The target was a tyrosine-type recombinase/integrase from Enterobacteriaceae.

Target sequence: TGYTGSVITKTATQIIMLTGVRTQELRFACWEDIDFDKKLWEIPAEAMKMKRPHIVPLPDQVIALFKQLEPISKHHPLVFIGRNDPRKPISKESIN

Starting minibinder sequence: LYHLLSELLWRVAEEVGVRSDEIKRDFASAVVDIARNEAGNNPEGVLAIYERAKRVAKDMFGQ

Predicted starting complex, target first:
């Protein structure tokens, strides 16, 4: 929907700005990769074709941004769900 | 200060290829919110955020 897409776009922008992750890392974020207790985001190497996993510490501001998305996508494995298919990540085309 | 920043961010999104007015507005709004929280009215801080936003726009929207 337009409302859901706007929230996802704004939240994605802010998380990338605050953490320095790349768009591909963000697009494939899964809720299971986020540890809200330890405030860590473990980005698997396989998802990014990297040689090793990347662990991103999350300040409280970023934790709040992820929590803002819980009512929208926590029912699905992906944090940033696709506009037309929640089983797919938000596309670069949708971000455009 | 922030009206100018918002206009510049809108144009940054256009320059990297974003066609959707909604997405350009959402991008600009998201970055302005960060600038208010982190830089306040400090011009050096606002400039640093603008420069970072340009790099982010190229990664998010660029070819």
């Amino acid at each position: 929907t337009g409302y859901t897409g706007s929230v996802i776009t704004k939240t994605a922008t802010q998380i990338i700005m605050l953490t320095g992750v790349r768009t591909q890392e963000l697009r494939f974020a899964c809720w299971e990769d986020i540890d809200f207790d330890k405030k860590l985001w473990e980005i698997p190497a396989e998802a990014m074709k990297m040689k090793r996993p990347h662990i991103v510490p999350l300040p409280d501001q970023v934790i709040a941004l992820f929590k803002q998305l819980e009512p929208i996508s926590k029912h699905h494995p992906l944090v940033f769900i696709g506009r037309n298919d929640p089983r797919k990540p938000i596309s670069k085309e949708s971000i455009n | 200060l922030y009206h100018l920043l918002s206009e510049l961010l809108w144009r940054v999104a256009e320059e990297v290829g974003v066609r959707s007015d909604e997405i350009k507005r959402d991008f600009a709004s998201a970055v302005v919110d960060i600038a208010r929280n982190e830089a306040g009215n400090n011009p050096e801080g606002v400039l640093a955020i603008y420069e970072r936003a340009k790099r982010v726009a190229k990664d998010m929207f660029g070819q």

All structures and binding outcomes described here were predicted by computation, and none was measured in an assay.

## Variant 1: A28V + E38Q + R52K

With A28V + E38Q + R52K in place, binding was expected to stay about level with the starting design, which remained the incumbent, or best design so far. In binder helix 3, K52 did what arginine had done, resting against target M17 and hydrogen bonding to its backbone. Both side chains offer a long carbon stem tipped with a hydrogen-bond donor. In helix 2, position 28 still had no lasting target contact, and position 38 only grazed target L18 and Q61.

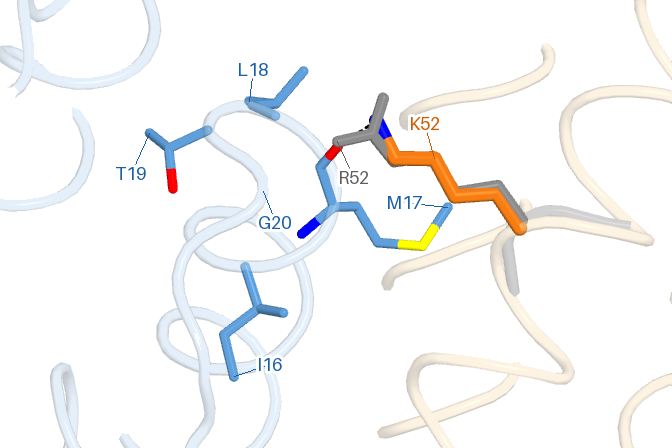
R52K, with the old side chain in gray, the new one in orange, and target residues I16 through G20 in blue. In every panel, a dashed line is a polar contact in that particular model; only those that persist from model to model count as bonds in the text.

## Variant 2: S20K

The S20K variant was dropped, as it was predicted to bind far worse. S20, in a binder loop, had only brushed target N96, yet with lysine there the binder could not be placed reliably on the target. A long, charged side chain may have disturbed the loop, but so faint a contact did not explain the loss.

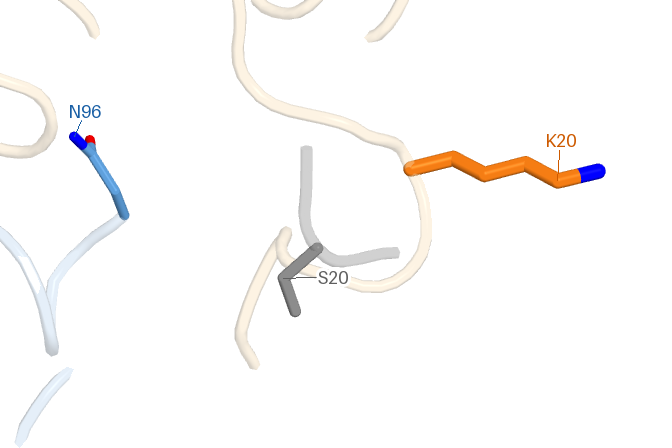
S20K near target N96, with the variant laid onto the incumbent's pose.

## Variant 3: E38D

E38D in the binder was expected to leave affinity essentially intact, and the incumbent stayed. The swap kept the negative charge while shortening this helix 2 side chain by one carbon. Both versions lay at the fringe of target L18 and Q61, so there was probably little to lose.

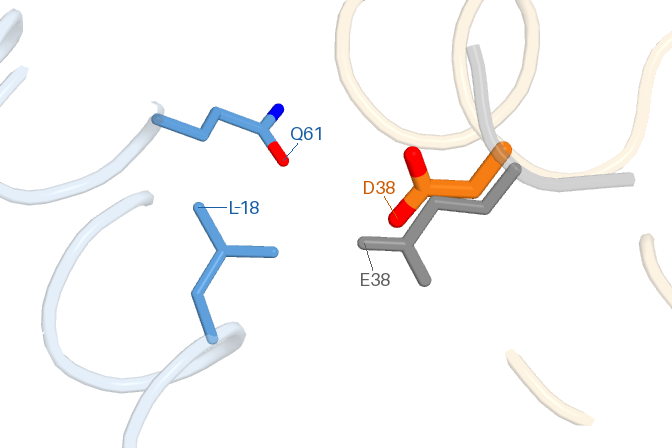
E38D beside target L18 and Q61.

## Variant 4: E22Y + A30T + R52M

Once E22Y + A30T + R52M was introduced, predicted binding fell far below the incumbent's, and no convincing complex emerged. Binder A30 had nestled against K10, T13 and Q14 of a target helix, where a branched threonine might not fit. Methionine at binder position 52 also lacked a side-chain donor for the target M17 backbone, and tyrosine added bulk at the formerly peripheral position 22. Any of these could have contributed.

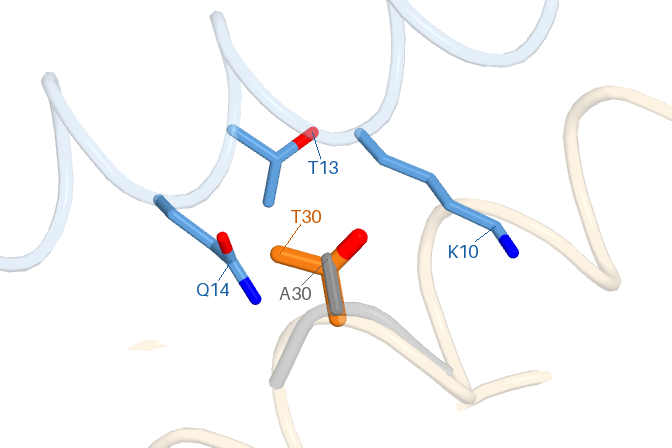
A30T among target K10, T13 and Q14, overlaid on the incumbent's pose.

## Variant 5: D26L + R52T + F61L

The D26L + R52T + F61L variant was set aside, with much weaker predicted binding and no dependable placement. D26, in binder helix 2, had hydrogen bonded to target S6 while lying against T9 and K10, and a leucine side chain could not make that bond. In helix 3, threonine was probably too short to reach the target M17 backbone, and the ring that had met target I95 was gone. Their separate effects could not be read from this variant.

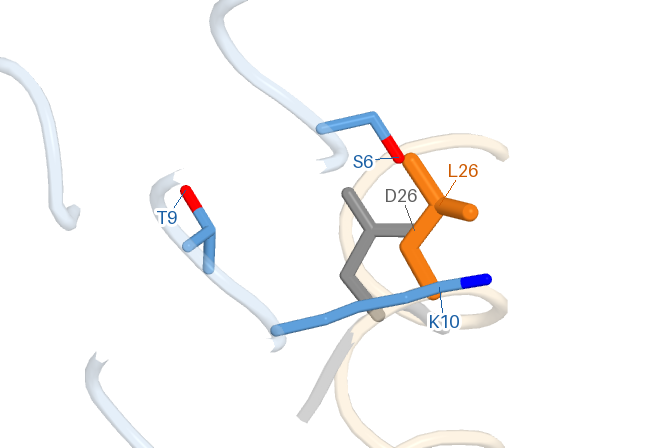
D26L with target S6, T9 and K10, overlaid on the incumbent's pose.

## Variant 6: D26E + N37Y + R52M

D26E + N37Y + R52M was expected to lower affinity sharply. Binder E26 kept its charge but lost the hydrogen bond to target S6 and the contact with T9, suggesting that length mattered here. Binder M52 still touched target M17 but no longer bonded to its backbone, while position 37 stayed marginal beside target Q61. Target K10 gained a hydrogen bond from binder S29 and a salt bridge with binder D33, evidently too little to compensate.

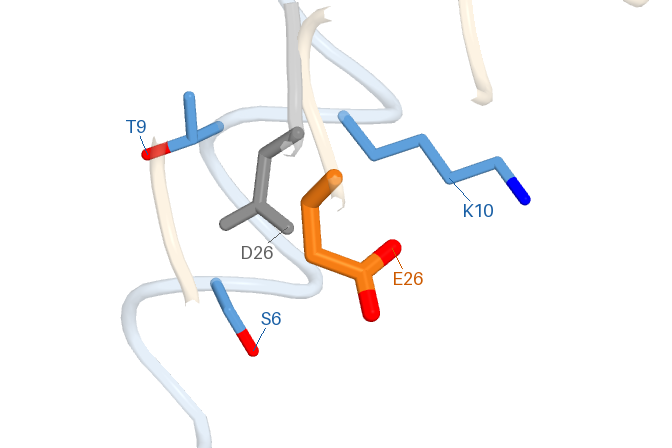
D26E alongside target S6, T9 and K10.

## Variant 7: F61L

With F61L alone, binding was expected to decrease greatly relative to the incumbent. F61, near the end of binder helix 3, had leaned on target I95, and without it the binder's placement became uncertain. Leucine is also hydrophobic, so the size or flat shape of the ring seemed to matter. This swap could have been enough to sink variant 5, although that did not clear the other two.

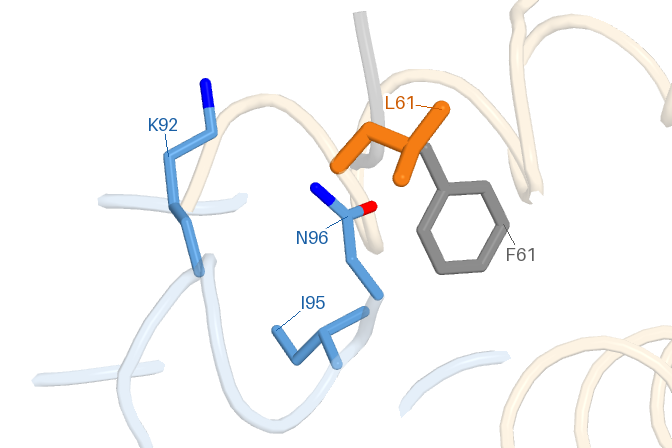
F61L near target K92, I95 and N96, superimposed on the incumbent's pose.

## Variant 8: R19Q + I49L + D59A

The R19Q + I49L + D59A variant was discarded as a far weaker predicted binder. D59, in binder helix 3, had hydrogen bonded to both the side chain and backbone of T23 in a target loop. Alanine lost both bonds, making only one from its own backbone to target K92. Binder positions 19 and 49 kept their glancing contacts with target N96 and M17, so the missing carboxylate was the likeliest cause, though it was not tested alone.

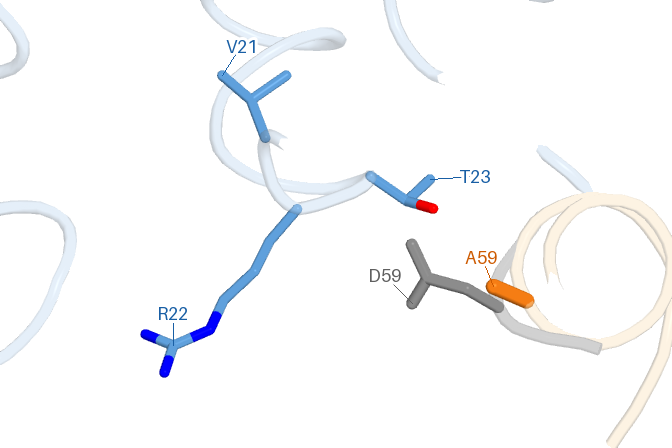
D59A facing target V21, R22 and T23.

## Variant 9: R19Q + I23Y + N37R

R19Q + I23Y + N37R was expected to cut affinity substantially, and it yielded no trustworthy bound arrangement. I23, in binder helix 2, had sat against target I95 and N96, where a larger tyrosine might have caused crowding. Binder R19 and N37 had scarcely reached the target, but both swaps altered charge and could not be ruled out.

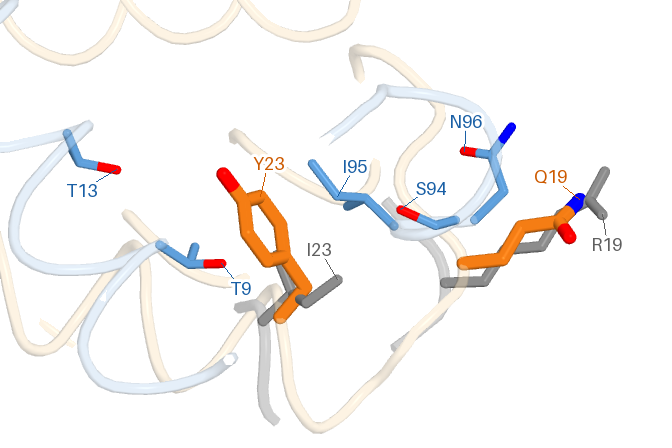
I23Y and R19Q with target T9, T13, S94, I95 and N96.

## Variant 10: I23V + I34L + E38Q

After I23V + I34L + E38Q, predicted binding stayed roughly level, and the incumbent was retained. Binder V23 kept target I95 but lost N96, while binder L34 kept target M17 and L18 but lost Q14. Position 38 remained peripheral. Helix 2 apparently tolerated modest changes of shape here, perhaps because the contacts with hydrophobic partners survived.

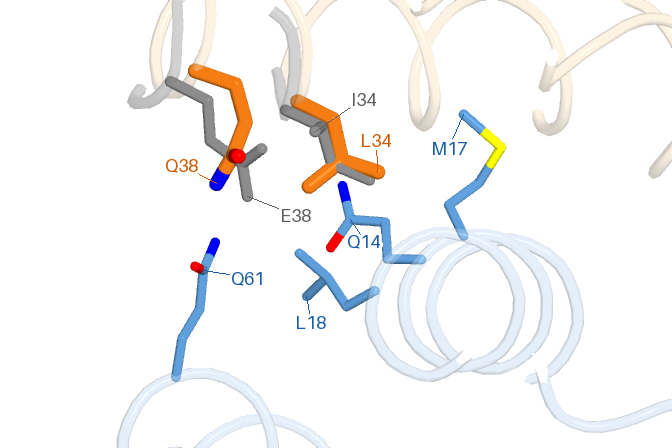
I34L and E38Q beside target Q14, M17, L18 and Q61.

## Variant 11: I23E + A53G + D59L

The I23E + A53G + D59L variant was rejected, with far poorer predicted binding and no well-defined complex. Leucine at binder position 59 could not reproduce aspartate's hydrogen bonds to target T23, and glutamate at binder position 23 put a charge where isoleucine had met the hydrophobic target I95. A53G removed a methyl group from beside target M17. The first two looked like chemical mismatches, but none of the swaps was isolated here.

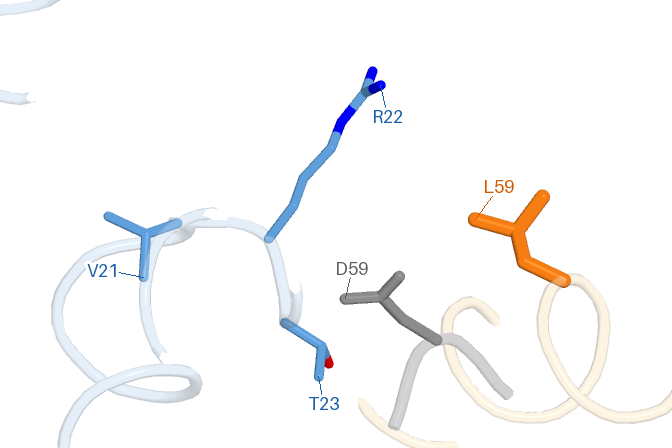
D59L opposite target V21, R22 and T23, laid onto the incumbent's pose.

## Variant 12: E22T + A30K + I34L

E22T + A30K + I34L was expected to weaken affinity severely, leaving the binder's position unresolved. I34L had been tolerated in variant 10, and binder E22 had hardly touched target G2 and S6, which cast suspicion on A30K. Lysine would need room where alanine had fitted closely, and would bring a positive charge near target K10. Together with variant 4, this suggested a need for a small residue.

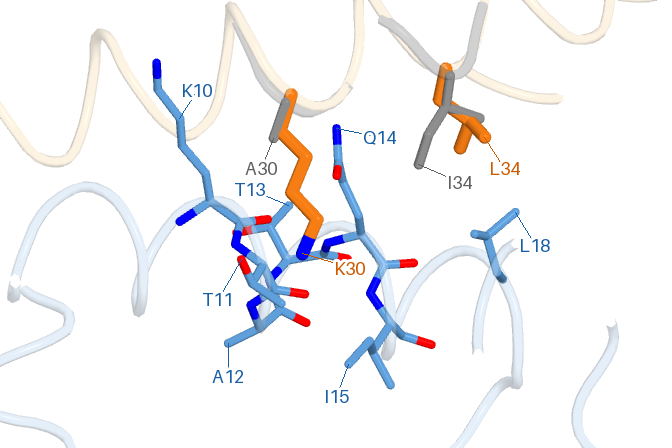
A30K and I34L along target K10 through I15 and L18, overlaid on the incumbent's pose.

## Variant 13: E38Q

With E38Q by itself, binding was expected to remain near the incumbent's, and the swap was not kept. Binder Q38 skimmed target L18 and Q61 just as glutamate had, so the charge seemed dispensable. A hydrogen bond appeared between the binder D59 backbone and target K92, with no evident benefit.

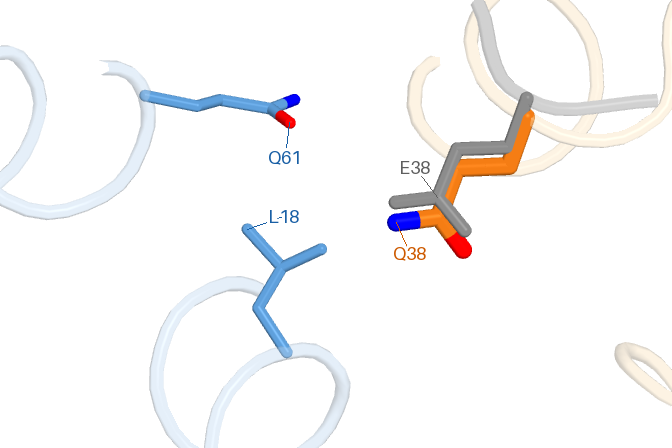
E38Q next to target L18 and Q61.

## Variant 14: E22Q + D33E + R52K

The E22Q + D33E + R52K variant was a keeper: predicted to bind better, it became the incumbent. Two faint contacts on binder helix 2 became hydrogen bonds, Q22 with target S6 and E33 with target Q14. Glutamine can both donate and accept such bonds, and glutamate reaches one carbon farther than aspartate. Binder K52 preserved the interactions with target M17, as it had without gain in variant 1. The new bonds were therefore a plausible explanation, although no single swap could be credited.

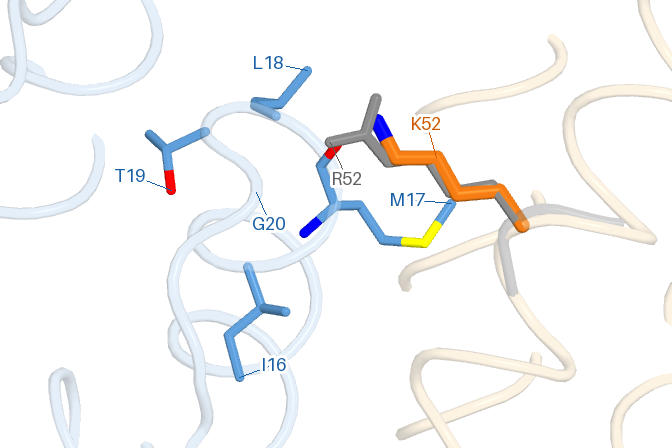
R52K with target M17 and its neighbors I16, L18, T19 and G20.

## Variant 15: V18M + I49R + M60A

V18M + I49R + M60A was expected to bring affinity far below the new incumbent's, and no reliable docking was found. M60, in binder helix 3, had covered target T13 and I16, which alanine was probably too short to do. I49R also introduced a charge near the hydrophobic target M17, and V18M lengthened a loop residue at the edge of target N96. Lost packing was one reasonable but unproven cause.

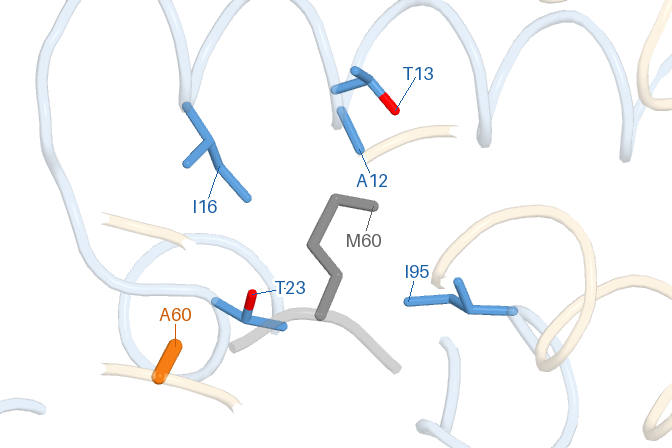
M60A among target A12, T13, I16, T23 and I95, superimposed on the incumbent's pose.

## Variant 16: G17Y + I23Y + D59Q

Once G17Y + I23Y + D59Q was made, predicted binding dropped steeply and the binder had no clear placement. Glutamine can hydrogen bond, but being longer and neutral it may not have matched binder D59's fit to target T23. I23Y again added bulk near target I95, while G17Y replaced a flexible glycine in a binder loop near target N96. The three effects could not be separated.

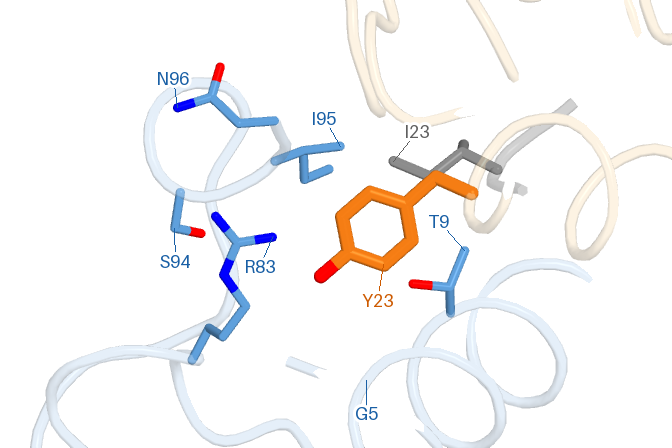
I23Y with target G5, T9, R83, S94, I95 and N96.

## Variant 17: L1M

The L1M variant was predicted to bind better and became the incumbent, adding to the three swaps already carried. Neither leucine nor methionine at the binder's N terminus made a lasting contact with the target, so the contacts did not explain the gain.

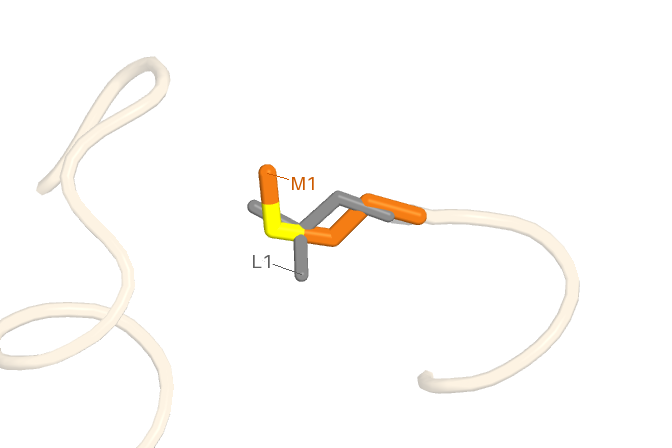
L1M, with no target residue close enough to be drawn.

## Variant 18: A53G

A53G in the binder was expected to leave affinity about the same, so the incumbent stood. Removing the methyl group in helix 3 reduced the contact with target M17 to a light touch, perhaps tolerable because other binder residues also covered M17. This suggested that the loss in variant 11 owed more to its other swaps.

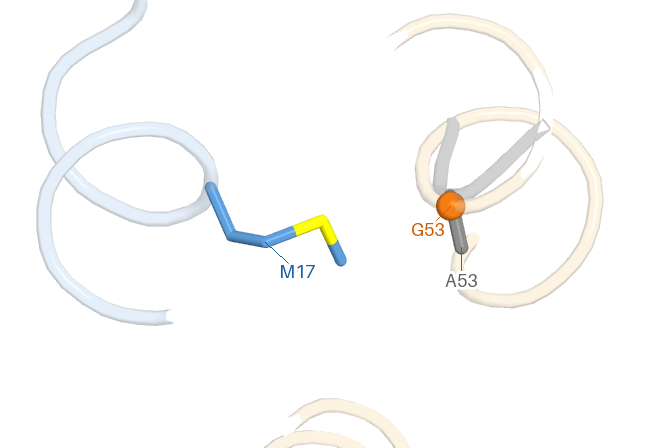
A53G beside target M17.

## The final design and what the target favored

The best design carried L1M + E22Q + D33E + R52K. It was predicted to bind far better than the starting design, and its interface was modelled with confidence.

Final sequence: MYHLLSELLWRVAEEVGVRSDQIKRDFASAVVEIARNEAGNNPEGVLAIYEKAKRVAKDMFGQ

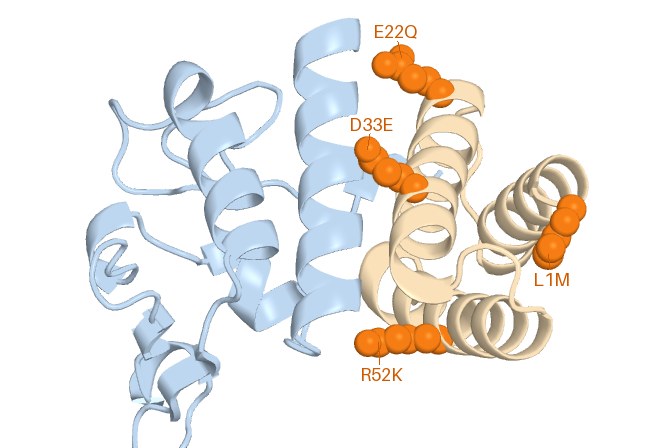
The whole final complex, with the target in pale blue, the binder in pale orange, and side chains that differ from the start as orange spheres.

The predictions favored a binder whose helix 2 followed the target helix from S6 to M17. That meant a short aspartate at binder position 26 to bond with target S6, a small alanine at 30, and hydrophobic residues at 27 and 34 against target T13 and M17, although F27 was never varied. Polar side chains able to reach target S6 and Q14, supplied by binder Q22 and E33, accompanied a predicted gain.

On binder helix 3, the predictions favored arginine or lysine at 52 for the target M17 backbone, aspartate at 59 for target T23, methionine at 60 over target T13 and I16, and phenylalanine at 61 against target I95. The untested binder V56 added packing on target I16 and M17. The case for F61 rested on a single swap, whereas the preferences at 26, 30, 52, 59 and 60 were inferred from combinations.

Conservative swaps at binder positions 23, 34 and 38, and glycine at 53, made little predicted difference. The predictions argued against enlarging A30, placing tyrosine or glutamate at 23 or lysine at 20, shrinking M60 or F61, and giving up the side-chain hydrogen bonds at 26, 52 and 59.